A nanobody against a YCII-related domain-containing protein

The starting design was a nanobody (VHH) that sat with its CDR3 and one framework face against a YCII-related domain-containing protein from Alphaproteobacteria. None of these binders was made or assayed, and all structures and effects on binding are predictions.

Target sequence: MADKRFMYIYHGGSDMRQPETDEARNAEMARWQSWMDGIRDHIADEGAPAGKSHTVSRDGVAHDGGPNPVFGYTLVNATDIDEAIAMAKDCPMVLDGGSIEVCEAMQM

Starting design: QVQLVESGGGMVQPGGSLRLSCAASGFDFGNSGMSWVRRAPGKGPEWVSTIEPGPDDTSYADSVKGRFTISRDNAKNTLYLQMNSLKPEDTALYYCARNFFPYYPFALAHWGQGTQVTVSS

Predicted complex (target, then binder):
């Protein structure tokens, strides 16, 4: 039984809360590294930050990233959506006010 | 294949100066946020400084403000850290890292191997 592939699409931007002391910054950095290490065996593509997004529609091109701009992505393997969501819940970026859109990259 | 290679470390007396460099390849350096992180003996990693792609978008840990200056040369894909008025507590292995998110410098990826800075008389 093969794992399925899921997209983690990160949203957040400038509204995310920032740590204000050196201690808090160091703790946040450690939590991020711990989260990535904890899901390492599930990572299909560590991903990358996203540049400014642009929306192409029949009405033209909007260059403002829309109401919920993409911030970056990661691809993960998991047995089902529930496992993929469970791994995403612990991401420090979510706790800081960002969000992760989780969806299956279906092969069909 | 992202590569980050730090250099410029060494031994220096208290009050001295060093300039660290980080040569970057394998990614769009000019559009990436970049950070310096250090690890002192027996301690966990400590964020030092970040530079974002925008003009004058620098930030510093409280412990280094006024003494350290981060800069970048996008034409050479190189990150710098100018360290002045060095103290023994600045002794550490210094790493550069790529920020994984824009303007969120605590999610770091693609760390280099580090360059040792030792401040001792």
């Amino acid at each position: 039984m093969a794992d399925k592939r899921f997209m983690y699409i990160y949203h957040g931007g400038s509204d995310m809360r920032q740590p204000e002391t050196d201690e808090a910054r160091n703790a946040e950095m450690a939590r991020w590294q711990s989260w990535m290490d904890g899901i390492r065996d599930h990572i299909a593509d560590e991903g990358a930050p996203a540049g400014k997004s642009h929306t192409v529609s029949r009405d033209g091109v909007a260059h403002d990233g829309g109401p919920n701009p993409v911030f970056g992505y990661t691809l993960v393997n998991a047995t089902d959506i529930d496992e993929a969501i469970a791994m995403a819940k612990d991401c420090p970026m979510v706790l800081d006010g960002g969000s992760i859109e989780v969806c299956e990259a279906m092969q069909m | 294949q992202v590569q980050l290679v730090e250099s410029g470390g060494g031994m220096v007396q208290p009050g001295g100066s060093l300039r660290l460099s980080c040569a970057a390849s394998g990614f769009d350096f000019g559009n990436s946020g970049m950070s310096w992180v250090r690890r002192a003996p027996g301690k966990g990693p400590e964020w030092v400084s970040t530079i974002e792609p925008g003009p004058d978008d620098t930030s510093y840990a409280d412990s280094v403000k006024g003494r350290f200056t981060i800069s970048r040369d996008n034409a050479k894909n190189t990150l710098y850290l100018q360290m002045n008025s060095l103290k023994p507590e600045d002794t550490a292995l210094y790493y550069c890292a790529r920020n994984f998110f824009p303007y969120y410098p605590f999610a770091l990826a693609h760390w280099g191997q580090g360059t040792q800075v030792t401040v001792s008389s």

Numbering runs sequentially along each chain, without an antibody scheme. In CDR3, F100 and F101 met the target's strand residue Y10 and helix residue W32, with F101 also reaching F71 and M93. Binder Y104 lay against target M16 and hydrogen-bonded to E28 and D96, while binder F106, A107 and L108 followed the helix from R25 to W32. Framework residues V37, P45 and W47 gathered around target M29, and binder D62 and S63 met target D22.

The first step combined F100L and Y104R, and predicted affinity was about the same. Leucine touched only target G47, giving up the phenylalanine's contacts with Y10, W32, E46 and A48. Arginine replaced the tyrosine's interactions with a salt bridge to target E28. The charge pair may have offset the lost packing, but the two effects could not be separated. The starting design remained the parent.

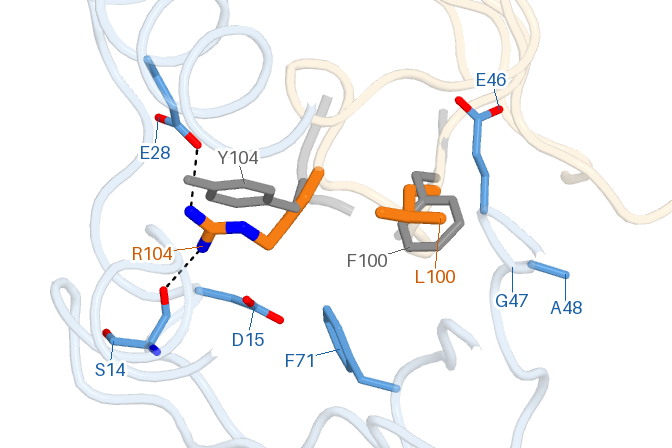
Y104R and F100L near target E28, E46, G47 and A48, with old side chains gray, new ones orange and target residues blue. Only one of the repeated predictions is pictured each time, with dashes for its possible hydrogen bonds; a bond that most other predictions lack is treated as absent in the text.

F106P with L108V also performed on a par with the parent in silico. Proline kept the phenylalanine's contacts with target R25, E28 and M29 but fell short of P19. Valine gave up the leucine's contact with target M29, and a backbone hydrogen bond to W32 appeared. This helix face seemed to tolerate smaller nonpolar residues.

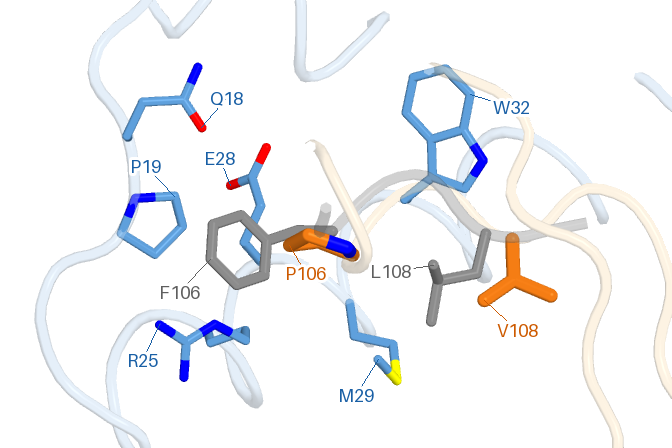
F106P and L108V beside target P19, R25, E28, M29 and W32.

Y104K, made alone, was computed to be neutral. Lysine left the tyrosine's partners, target M16, E28 and D96, to lie against G13 and F71 and hydrogen-bond to the G13 backbone. A long, flexible side chain with a polar tip could apparently find compensating interactions nearby.

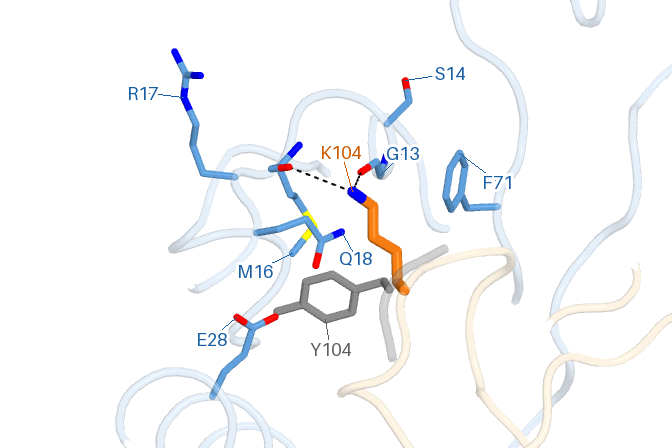
Y104K among target G13, M16, E28 and F71.

With F100I, predicted affinity held level. Isoleucine traded the ring's spread across target Y10, W32 and the E46 to A48 loop for a contact with M36. Binder R98 gained a hydrogen bond to the target G47 backbone and binder F101 reached G72, which may have made up the difference.

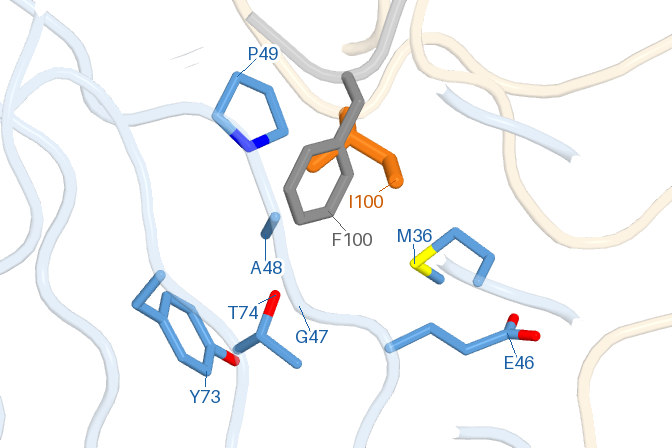
F100I with target M36, E46, G47 and A48.

The next step, F106A, made no appreciable difference in silico. The phenylalanine had covered target P19, R25, E28 and M29, whereas alanine reached only E28. That so much contact could go suggests the ring contributed less than its footprint implied.

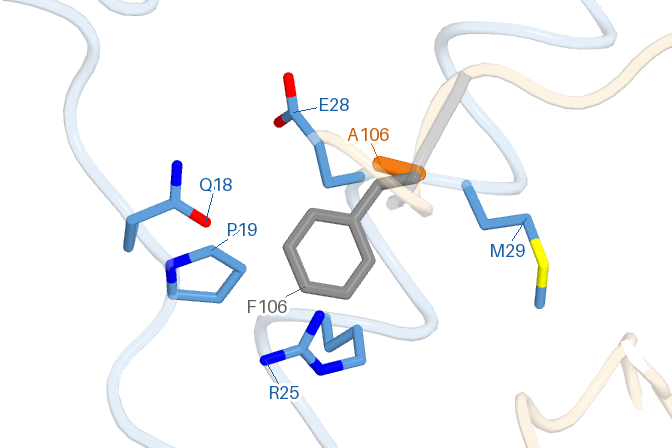
F106A facing target P19, R25, E28 and M29.

F106I likewise left predicted affinity essentially unchanged. Isoleucine retained target P19 and E28 and let go of R25 and M29. Elsewhere, binder Y104 lost its hydrogen bond to target E28, and binder W111 gained one to Q33. Position 106 appeared fairly indifferent to side-chain size.

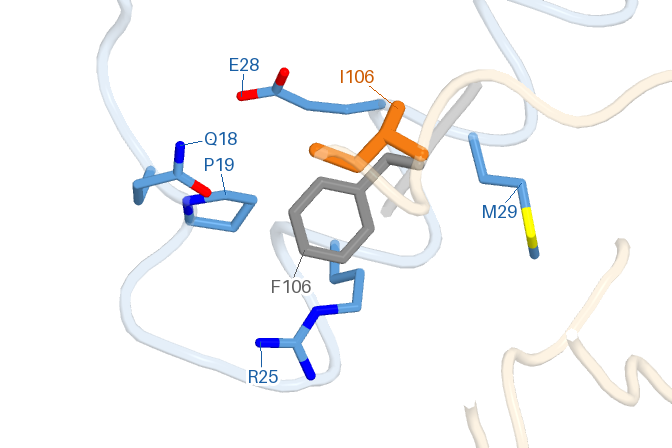
F106I alongside target P19, R25, E28 and M29.

A107P was computed to be neither favorable nor unfavorable. Proline kept the alanine's contact with target W32 and added M36, a reasonable match for a nonpolar ring. Its neighbors rearranged, with binder F106 gaining target W32 as F101 lost it, so gains and losses may have cancelled. None of the changes so far was carried forward.

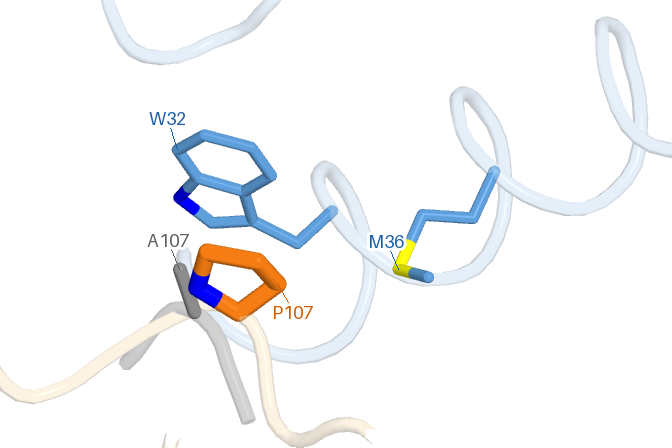
A107P next to target W32 and M36.

The pair F100H and Y104T underperformed the parent in silico. Histidine hydrogen-bonded to the backbone of target E46 and touched P49, but lacked the phenylalanine's contacts with Y10 and W32. Threonine only grazed target W32, with none of the tyrosine's hydrogen bonds, and the nanobody shifted on the target. A more polar ring at 100, a shorter reach at 104, or both could have been responsible, and neither was kept.

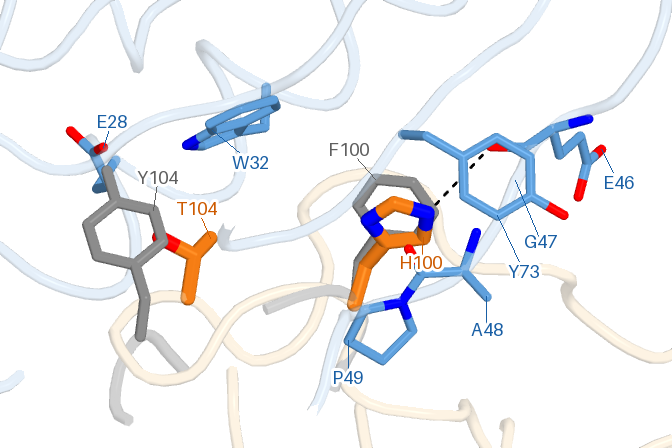
F100H and Y104T near target E28, W32, E46 and P49.

For F101Y with L108F, predicted affinity was lower. F101 had nestled among target Y10, W32, F71 and M93, whereas tyrosine merely brushed F71. At 108, the leucine's contact with target M29 gave way to one with Y10. The hydrophobic cluster may have had no place for a hydroxyl, or the new ring at 108 may have crowded it. The parent stayed as it was.

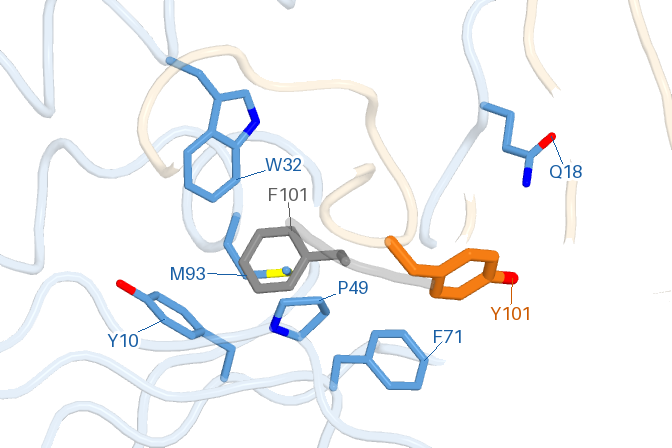
F101Y with target Y10, W32, F71 and M93.

A109S was computed to be favorable and became the new parent. Neither alanine nor serine made a persistent contact with the target, and binder Y104 no longer rested against target D96. The contacts do not explain this gain.

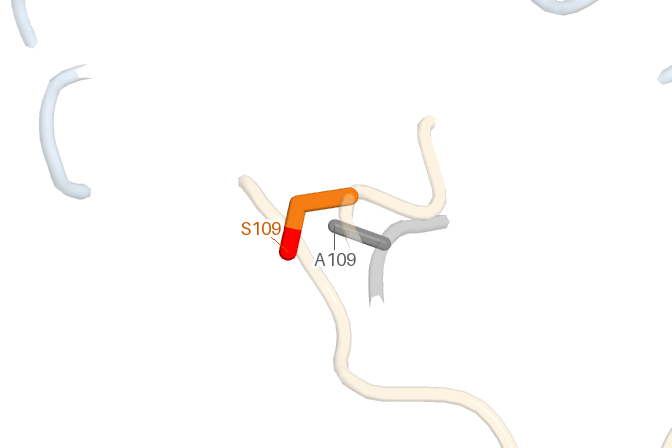
A109S, with no target residue close enough to be drawn.

On that parent, F29I together with F100L gave higher predicted affinity, and both were carried forward. Binder position 29, in CDR1, had no lasting target contact before or after. F100 had touched target Y10 and A48 in this parent, and leucine kept both and added G47. Binder F101 gained target M16 and G72, and binder S109 settled against target E46 as H110 lost its hydrogen bond to that residue. Leucine may have let the loop seat more closely, though an indirect effect of F29I was also possible.

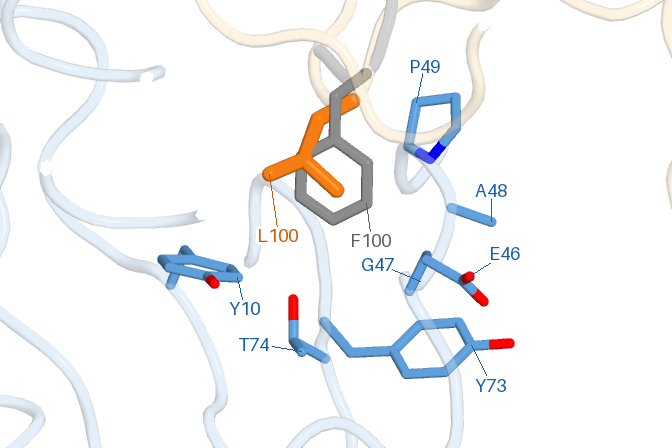
F100L beside target Y10, E46, G47 and A48.

P102L with L108V outperformed the parent in silico, and this variant took its place. Leucine at 102 lay against target P49, as proline had. At 108, the firmer contact with target M29 became a light touch on M29 and M36. The contacts offer little explanation, and although replacing proline could have relaxed the loop backbone, the gain can be assigned only to the pair.

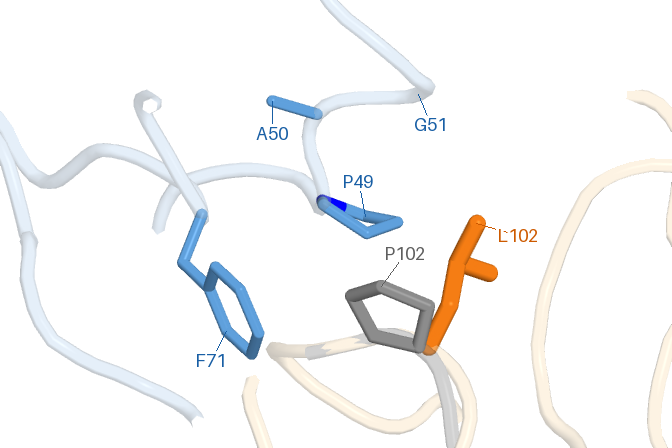
P102L near target P49, A50, G51 and F71.

Y104S combined with S109A was computed to be unfavorable. In this parent, Y104 lay against target M16, E28 and W32 and hydrogen-bonded to E28 and W32, while serine held no stable contact. Alanine at 109 only skimmed target E46, where serine had rested against it. The step both removed the tyrosine and undid an earlier favorable change, so either could have contributed, and it was dropped.

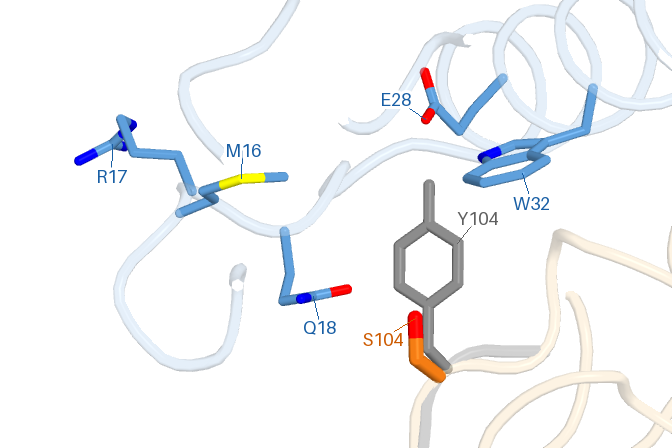
Y104S facing target M16, E28 and W32.

L100I, on its own, lowered predicted affinity and was not kept. Leucine had contacted target Y10 and G47, but isoleucine turned to M36, as it had before, and binder F101 lost target M16. Branching next to the backbone probably steered the side chain away from the strand. Isoleucine had matched phenylalanine in the starting design, so its cost here was relative to leucine in a loop that had since changed.

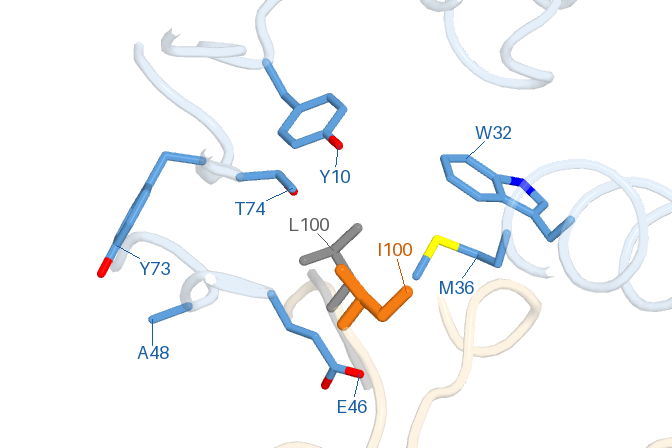
L100I among target Y10, W32, M36 and A48.

N99G with Y104N underperformed the parent in silico by a wide margin. Binder N99 had only lightly touched target P49, while Y104 had engaged M16, E28 and W32. The variant could not be placed reliably on the target, so there were no new contacts to interpret. Glycine may have loosened the loop, and asparagine may have been too short to stand in for tyrosine. The parent was retained.

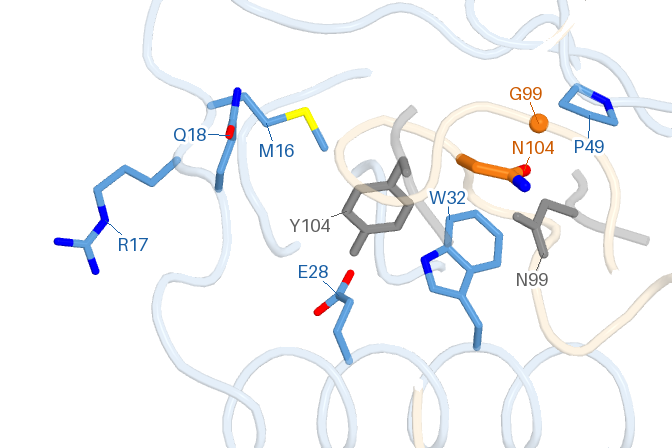
Y104N and N99G with target M16, E28, W32 and P49.

With Y104V alone, predicted affinity was much lower, and the parent again stood. Valine made only glancing contact with target M16 and lost the tyrosine's packing and hydrogen bonds at E28 and W32. Binder F101 also came away from target M16, and binder S63 lost a hydrogen bond to D22. Since lysine had been tolerated earlier, the likely requirement at 104 was length with a polar end, and valine has neither.

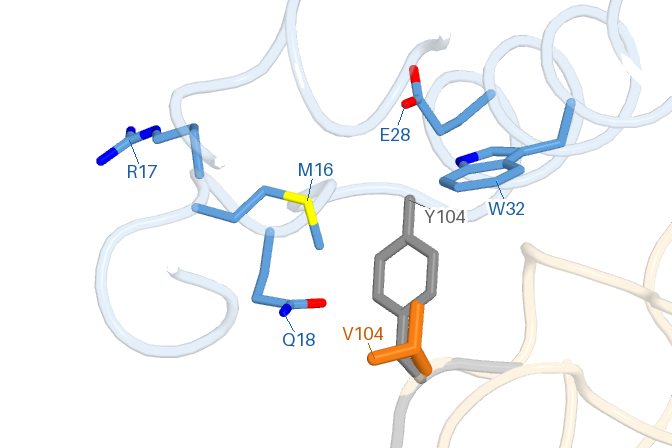
Y104V near target M16, E28 and W32.

The best design of the series carried F29I, F100L, P102L, L108V and A109S. Its predicted affinity was far higher than that of the start, and its interface was modelled with confidence.

Final design: QVQLVESGGGMVQPGGSLRLSCAASGFDIGNSGMSWVRRAPGKGPEWVSTIEPGPDDTSYADSVKGRFTISRDNAKNTLYLQMNSLKPEDTALYYCARNLFLYYPFAVSHWGQGTQVTVSS

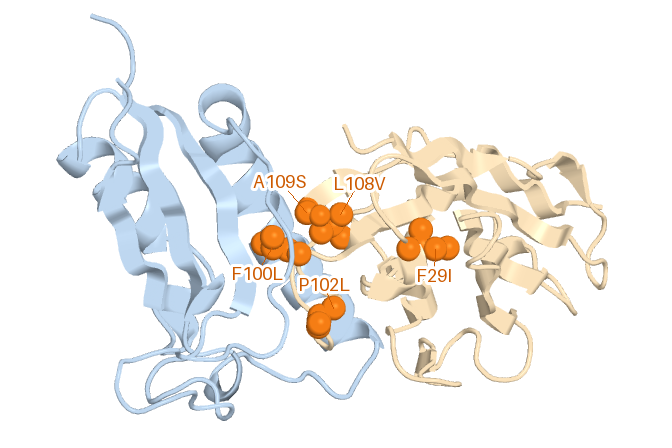
The whole final complex, with the target pale blue, the binder pale orange and the side chains that differ from the start as orange spheres.

Taken together, the predictions favored a CDR3 that combined hydrophobic packing around target Y10 and W32 with a long, polar-tipped side chain at 104. Tyrosine there linked target M16, E28 and W32, while lysine, and arginine in a paired change, were tolerated in the starting design. Phenylalanine at 101 occupied the cluster of target Y10, W32, F71 and M93, and leucine was preferred to isoleucine at 100. Serine was favored over alanine at 109, whereas binder I29, L102 and V108 were supported only as members of pairs. Framework V37, P45 and W47 still surrounded target M29 but were never varied, and positions 106 and 107 accepted other nonpolar residues without gain.

What the predictions disfavored most consistently was a short side chain at 104. They also argued for caution with glycine at 99, histidine at 100, tyrosine at 101 and phenylalanine at 108, although each of those was seen only alongside another change.